# A nanobody against 5'-methylthioadenosine phosphorylase

The target was 5'-methylthioadenosine phosphorylase from Anaerospora: MNLLKTDFAIIGDTDTLTSDFPMDTGEAGMEILADEMVFETPYGQSPVFRLFALDDRQVITCRLQGGALVSDQSEEIRQAFWVLREVGVKRIIAPGCVRGINPLLEAGDIIIPEDYINLPPRSHVFLEGNARLIMEQALCPELRDELVESGRETGEGRIFSRGIYAVNSASPGESPAELSLLKGHADITGHRLCPEVYLARQLGACYAGVYLVAGGSRAVDTSLLNAVVIAAVRNLAAVGNCDCKAIAKEMQRDIYTPGEM

The starting nanobody, numbered sequentially like the target, was: EVKLVESGGGLVQPGGSLRLSCAASGSTFILYNMGWYRQTPGKQRDLVADIRIESLKAYGDSVKGRFTISRDNTKNTVYLQMNSLKPEDTAVYYCYGATESDESYWGQGTQVTVSS

Backbone model:
Amino acid sequence: MNLLKTDFAIIGDTDTLTSDFPMDTGEAGMEILADEMVFETPYGQSPVFRLFALDDRQVITCRLQGGALVSDQSEEIRQAFWVLREVGVKRIIAPGCVRGINPLLEAGDIIIPEDYINLPPRSHVFLEGNARLIMEQALCPELRDELVESGRETGEGRIFSRGIYAVNSASPGESPAELSLLKGHADITGHRLCPEVYLARQLGACYAGVYLVAGGSRAVDTSLLNAVVIAAVRNLAAVGNCDCKAIAKEMQRDIYTPGEM
Amino acid sequence: EVKLVESGGGLVQPGGSLRLSCAASGSTFILYNMGWYRQTPGKQRDLVADIRIESLKAYGDSVKGRFTISRDNTKNTVYLQMNSLKPEDTAVYYCYGATESDESYWGQGTQVTVSS
């Protein structure tokens, strides 16, 4: 049992994952391998991780803290992604909740965006040094395709395979004028995805988000979202045919080119 | 064949300290990760600490800040320094180790009892 080497990660938060995740999904073939793990990192102690088996593969998962006091959630995310690098994670699925901007979206819909707009500045977007990030295909096409397929195989709910995620702050929320502006350019808004996607690119890992459209109430059930996530991880290969690793190598070559600094 | 041999268990008062050791014998290679699990009767084994060959460390949340794992790769030995012990730490402590190809090895366990 090699607890410190894992190919797959699920990075969610307290709005989407329960304290009993993944066992509360009721899916077969799961076993907790290490409950409530914390890691020493150069940025402080990591958030709590859980390691579980899903059939013949290991999955590491983390429930990020959310809320209005997360003025530095980027530090928690940086700690988490440092751990993901050290344990060798290659494929990252990030469930979350979002607000629908596109009027076709309804509470309970699941959406898998293909791209994002990052409006607010973010701190802690790098694990080490300064890297020139290449954010083409930032959301991995292979992970997105598997999430869509897994979602449709459930036969439940509505699954949207495209969309633009507008990244914003958890507090304050968008003004009416800001929402009007976003309406022409984005389908959903939330406070996840960045800096996670920047950190994933630095790891050379694949990253994709899968999001539940929240209603005005807190009664929206996350069980379908979490079932889709588990199904997708069960079906993914550890090594795919996407360009994510190649793009990360391009970034490293730019850093190591002598005389261009 | 690789054998893991624990030592250092025993009886200690609450607030006390113990140091566990586990040596891997019969191996010509260094185990990729080594660590400690603990088990109380009728419960599953819980992770206490794990250390990778390059010194990456992980702890069970209930022991963080009180327990420290270390290893000596020249002796193929892992150590667990247990401070500020509580009655809840009473368990059988198992050493484990694994190769990079995920072959696992377990010790026979050593009893730790925290009682006044």
């Amino acid at each position: 049992m090699n607890l410190l080497k894992t190919d797959f990660a699920i990075i969610g938060d307290t709005d989407t994952l329960t304290s009993d995740f993944p066992m509360d999904t009721g899916e077969a073939g799961m076993e907790i391998l290490a409950d409530e793990m914390v890691f020493e990192t150069p940025y402080g102690q990591s958030p709590v991780f859980r390691l579980f088996a899903l059939d013949d593969r290991q999955v590491i998962t983390c429930r990020l803290q959310g809320g209005a006091l997360v003025s530095d959630q980027s530090e928690e995310i940086r700690q988490a992604f440092w751990v993901l690098r050290e344990v060798g994670v290659k494929r990252i699925i990030a469930p979350g909740c979002v607000r629908g901007i596109n009027p076709l979206l309804e509470a309970g819909d699941i959406i898998i965006p293909e791209d994002y707009i990052n409006l607010p500045p973010r701190s802690h977007v790098f694990l080490e040094g300064n890297a020139r990030l290449i954010m083409e295909q930032a959301l991995c096409p292979e992970l997105r395709d598997e999430l869509v397929e897994s979602g449709r195989e459930t036969g439940e709910g509505r699954i949207f395979s495209r969309g633009i995620y507008a990244v914003n702050s958890a507090s304050p929320g968008e003004s009416p004028a800001e929402l009007s502006l976003l309406k022409g350019h984005a389908d959903i808004t939330g406070h996840r995805l960045c800096p996670e996607v920047y950190l994933a690119r630095q790891l050379g890992a694949c990253y994709a988000g899968v999001y539940l459209v929240a209603g005005g109430s807190r009664a929206v059930d996350t069980s379908l979202l979490n079932a889709v996530v588990i199904a997708a991880v069960r079906n993914l290969a550890a090594v795919g045919n996407c360009d994510c690793k190649a793009i990360a190598k391009e970034m490293q070559r730019d850093i190591y080119t002598p005389g261009e600094m | 064949e690789v054998k893991l041999v624990e030592s250092g268990g025993g009886l200690v008062q609450p607030g006390g300290s113990l140091r566990l050791s586990c040596a891997a014998s019969g191996s010509t290679f260094i185990l990729y990760n080594m660590g400690w699990y603990r088990q109380t009767p009728g419960k599953q084994r819980d992770l206490v600490a794990d250390i990778r060959i390059e010194s990456l460390k992980a702890y069970g949340d209930s022991v963080k800040g009180r327990f420290t794992i270390s290893r000596d790769n020249t002796k193929n030995t892992v150590y667990l320094q247990m401070n500020s012990l509580k009655p809840e730490d009473t368990a059988v402590y198992y050493c484990y180790g694994a190769t990079e190809s995920d072959e696992s090895y377990w010790g026979q366990g050593t009893q730790v009892t925290v009682s006044s």

Every structure and effect described here was computed, with predicted complexes judged at their interface, and none was measured.

## The CDR2 loop

We began with the replacement Leu56Ala in the starting nanobody, our first template, and predicted binding was much weaker. The leucine had nestled against the target's Leu4, Phe39, Trp82 and Glu86. With alanine, the binder could not be placed reliably, perhaps because a methyl group left this largely hydrophobic patch unfilled.

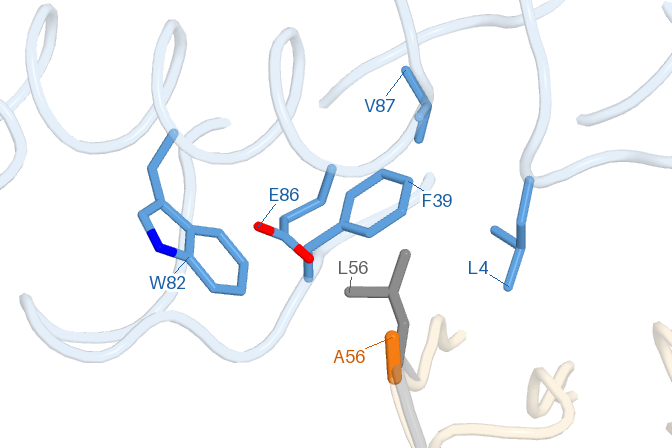
Leu56Ala is overlaid on the template's pose near target Leu4, Phe39, Trp82 and Glu86, with the old side chain gray, the new one orange and target residues blue. These views use one predicted model apiece and draw its polar contacts as dashes; a bond that most other predictions lack is treated as absent in the text.

Leu56Val together with Asp102Glu also greatly reduced predicted binding. Valine shortened the side chain facing that patch, while glutamate lengthened a CDR3 residue that had hydrogen-bonded to the backbone of target Met1 and Asn2. The variant's pose was uncertain, and either replacement could have been responsible.

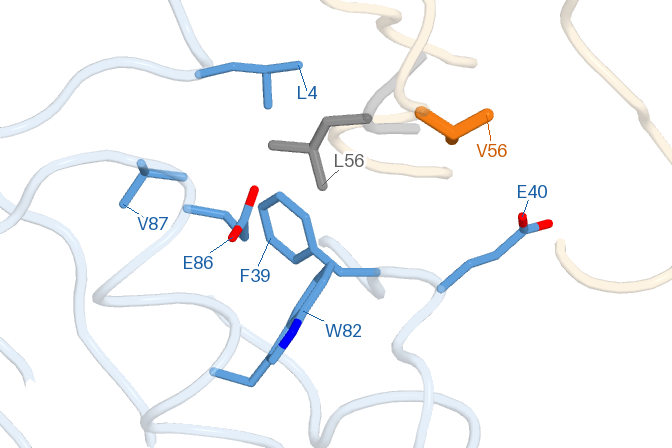
Leu56Val is overlaid on the template's pose near target Leu4, Phe39, Trp82 and Glu86.

## Around the target's N-terminus

The next variant combined Tyr96Val and Ala98Tyr in CDR3, and predicted binding fell sharply. Both original residues had grazed target Met1, and Tyr96 also Leu3. Relocating an aromatic ring may have disturbed the loop, but no dependable pose emerged to show it.

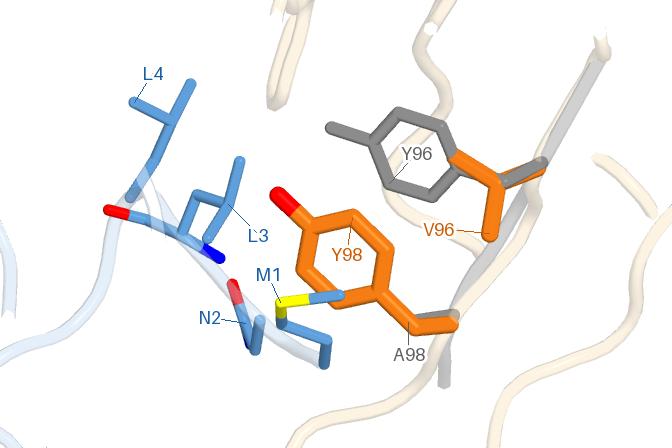
Tyr96Val and Ala98Tyr are overlaid on the template's pose beside target Met1 through Leu4.

With Ile51Asn and Ser104Phe, predicted binding was far weaker. Ile51 in CDR2 had only brushed target Leu4, while Ser104 in CDR3 had hydrogen-bonded to the backbone of target Met1, which a phenylalanine side chain cannot do. The placement was unreliable, leaving the cause unresolved.

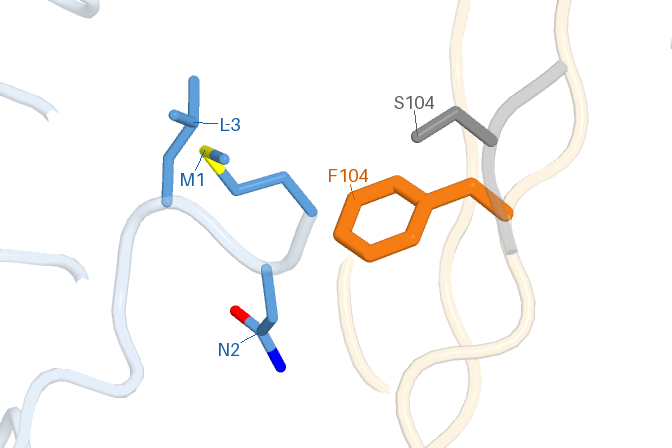
Ser104Phe is shown beside target Met1, Asn2 and Leu3.

Asn33Asp, in CDR1, left predicted binding essentially unchanged. The asparagine had lightly touched target Asn2 and Leu3, and the aspartate made a hydrogen bond to the Leu3 backbone. The cost of desolvating a charge may have offset that bond. We kept asparagine.

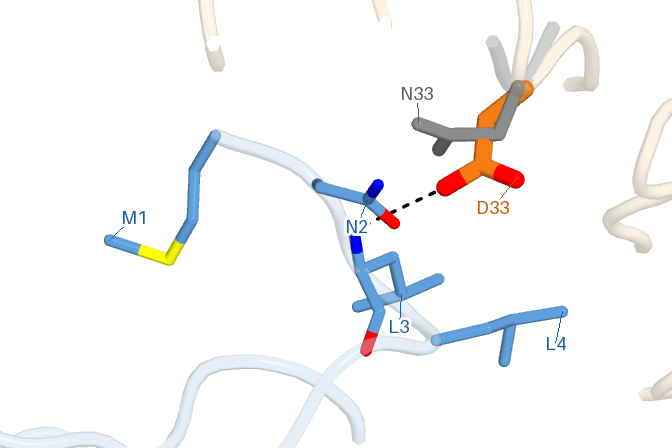
Asn33Asp is shown beside target Met1 through Leu4.

Asp50Ser, in CDR2, improved predicted binding. Both residues lay against target Leu4, but with serine, binder Asn33, Tyr96 and Ala98 gained contacts with target Leu4, Leu3 and Asn2, respectively. A smaller, uncharged side chain probably let this greasy segment settle closer. The variant became the template.

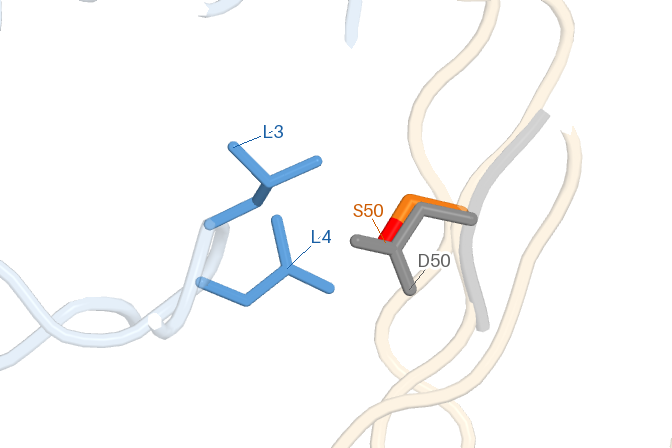
Asp50Ser is shown beside target Leu3 and Leu4.

Pairing the reversal Ser50Asp with Arg52Ser made predicted binding weaker. Arg52 in CDR2 had formed a salt bridge with target Glu86 and hydrogen bonds to the backbone of Leu4 and Glu86, whereas serine merely skimmed Leu4. The contacts recently gained by binder Asn33, Tyr96 and Ala98 also vanished. Either replacement could have mattered, and neither was kept.

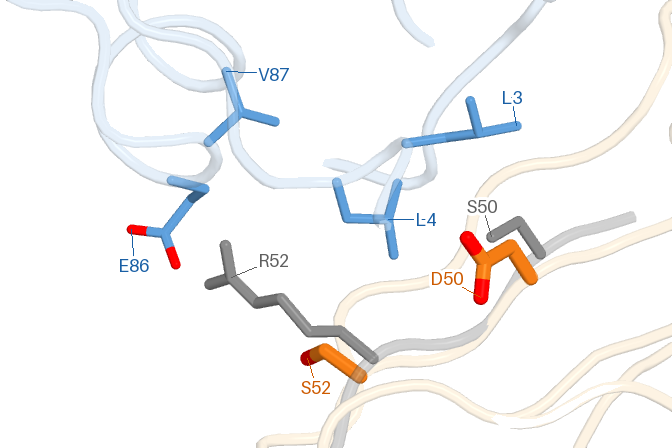
Ser50Asp and Arg52Ser are shown near target Leu3, Leu4, Glu86 and Val87.

## CDR2 and the target's strand

Predicted binding was stronger with Tyr59Phe. Like tyrosine, phenylalanine made a backbone-to-backbone hydrogen bond with target Val38 and rested against Glu40. The hydroxyl seemed dispensable, although the contacts did not explain the gain. Phe59 joined Ser50 in the template.

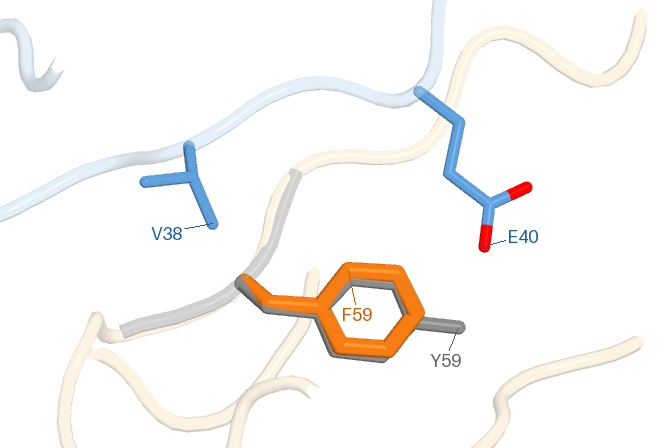
Tyr59Phe is shown beside target Val38 and Glu40.

Ile51Thr reduced predicted binding substantially. Both side chains had only marginal contact with target Leu4, but the neighboring binder Ser50 lost its contact with that leucine. Isoleucine may have supported CDR2 from within, a role for which polar threonine, or the earlier asparagine, would be less suited.

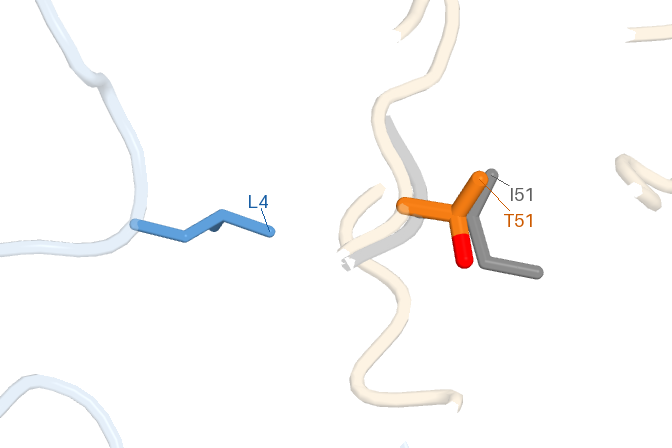
Ile51Thr is shown near target Leu4.

Ser50Phe with Leu56Glu gave much weaker predicted binding. The first put a large ring where serine had met target Leu4, and the second put a negative charge where leucine had met target Phe39, Trp82 and Glu86. Crowding and repulsion were both plausible, but the pose was too uncertain to tell.

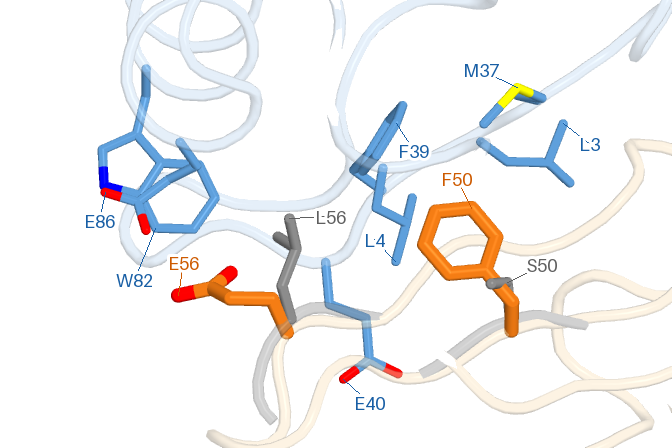
Ser50Phe and Leu56Glu are overlaid on the template's pose near target Leu4, Phe39, Trp82 and Glu86.

## Where CDR1 and CDR2 meet the target

Tyr32Asp combined with Arg52Ser strengthened predicted binding. In CDR1, Tyr32 had leaned on target Asn2, and aspartate hydrogen-bonded to it instead, a natural pairing for a carboxylate and an amide. Ser52 again gave up the arginine's bonds to target Leu4 and Glu86, and binder Ser104 lost its bond to Met1. Neither replacement could be credited alone, but the salt bridge was evidently not essential here. Both entered the template.

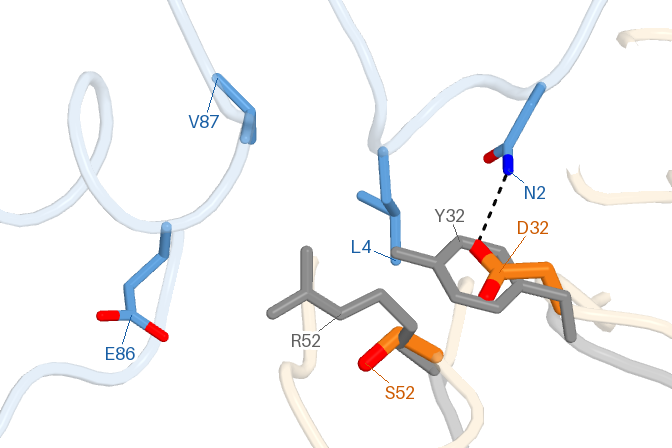
Tyr32Asp and Arg52Ser are shown near target Asn2, Leu4, Glu86 and Val87.

For Ser50Asn with Phe59Val, predicted binding dropped steeply. Asn50 left target Leu4 and only grazed Met1 and Leu3, while binder Asn33, Tyr37 and Tyr96 lost contacts with those leucines. Val59 retained the backbone bond to target Val38 but no longer lay against Glu40. Two regions had loosened, and their contributions could not be separated.

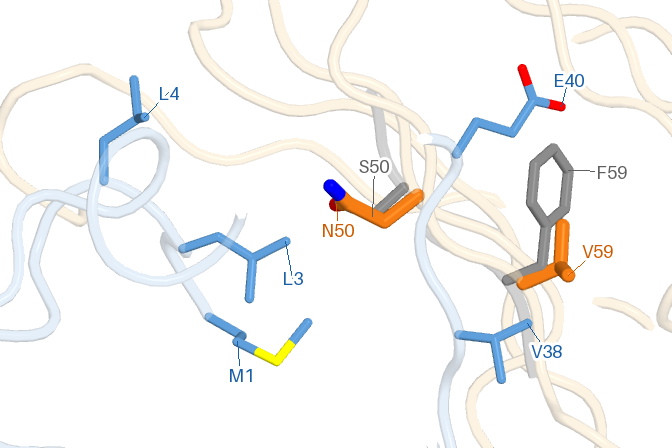
Ser50Asn and Phe59Val are shown near target Leu3, Leu4, Val38 and Glu40.

Ser52Tyr greatly weakened predicted binding. Tyrosine pressed against target Leu3 and Leu4, where serine had hardly reached. Yet binder Asp32 lost its hydrogen bond to target Asn2, and Asn33 and Tyr37 lost their contacts with the leucines. The rigid ring probably displaced a segment that flexible arginine and small serine had both accommodated.

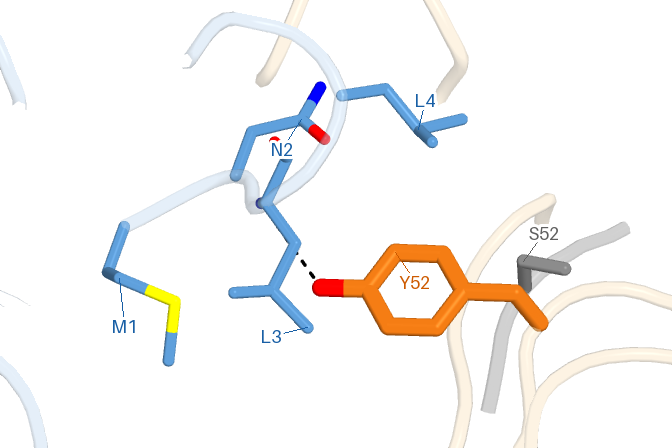
Ser52Tyr is shown beside target Met1 through Leu4.

Lys57Glu, in CDR2, left predicted binding much weaker. Lysine had lain against target Glu40 and shared a backbone hydrogen bond with it. Glutamate only skimmed target Val38, Phe39 and Glu40, suggesting that like charges had pushed the chains apart. Binder Ser104 regained its bond to target Met1, but that did not compensate.

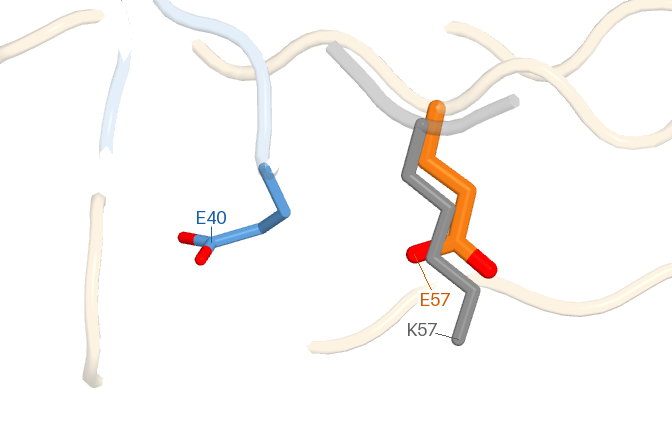
Lys57Glu is shown beside target Glu40.

Predicted binding was also greatly reduced by Leu56Tyr. Leucine had fitted against target Phe39, Trp82 and Glu86, whereas the tyrosine variant had no trustworthy placement. Since both smaller and larger residues had fared poorly, the site seemed to favor leucine's particular shape.

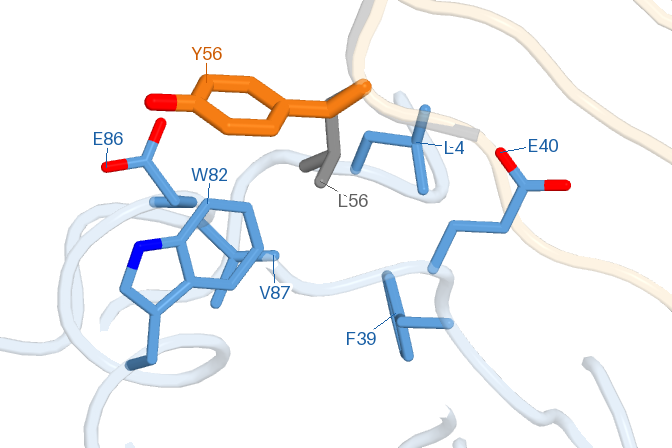
Leu56Tyr is overlaid on the template's pose near target Phe39, Trp82 and Glu86.

Asn33Phe made predicted binding far weaker. In this template, asparagine touched target Asn2 and Leu4 and hydrogen-bonded to the Leu3 backbone. Phenylalanine contacted all of these, and binder Leu56 regained Leu4, but the hydrogen bond was gone. So were binder Asp32's bond to target Asn2 and Lys64's contact with Gln45. Added hydrophobic contact apparently could not replace the polar fit.

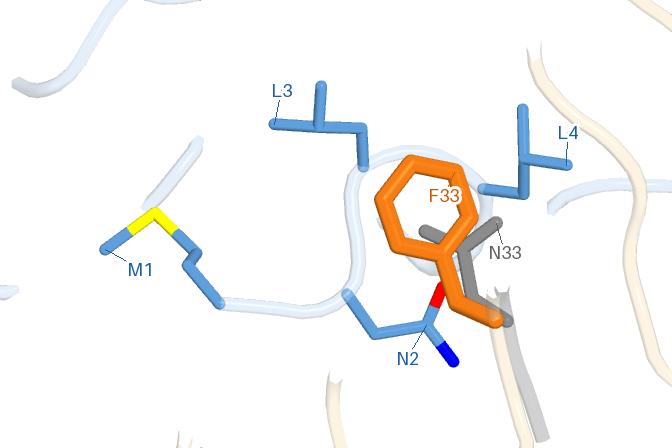
Asn33Phe is shown beside target Met1 through Leu4.

## What the target favored

The best design carried Tyr32Asp, Asp50Ser, Arg52Ser and Tyr59Phe. Its interface was confidently modelled, and its predicted binding was much stronger than at the start.

Its sequence was: EVKLVESGGGLVQPGGSLRLSCAASGSTFILDNMGWYRQTPGKQRDLVASISIESLKAFGDSVKGRFTISRDNTKNTVYLQMNSLKPEDTAVYYCYGATESDESYWGQGTQVTVSS

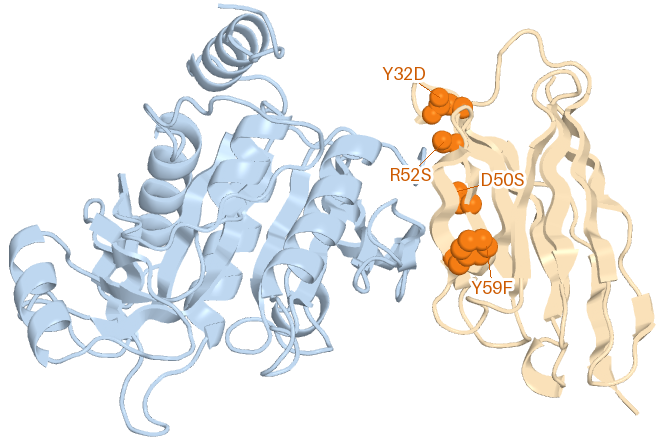
The final complex is shown with the target pale blue, the binder pale orange and side chains that differ from the start as orange spheres.

Around the target's N-terminus, the predictions favored compact polar binder residues: Ser50 against Leu4, asparagine or aspartate at 33 for the Leu3 backbone, and Asp32 for Asn2, an advantage seen only together with Ser52. Binder Tyr37, Tyr96, Ala98 and Asp102 completed that contact.

Along the target's strand, they favored backbone pairing through binder Lys57 and Phe59, with a positive side chain and an aromatic ring beside Glu40. The patch around target Phe39 and Trp82 called for leucine at binder position 56, and position 51 did best as hydrophobic isoleucine.

The predictions argued against rings at binder positions 33 and 52, a negative charge at 57, a polar residue at 51, and shrinking or enlarging Leu56.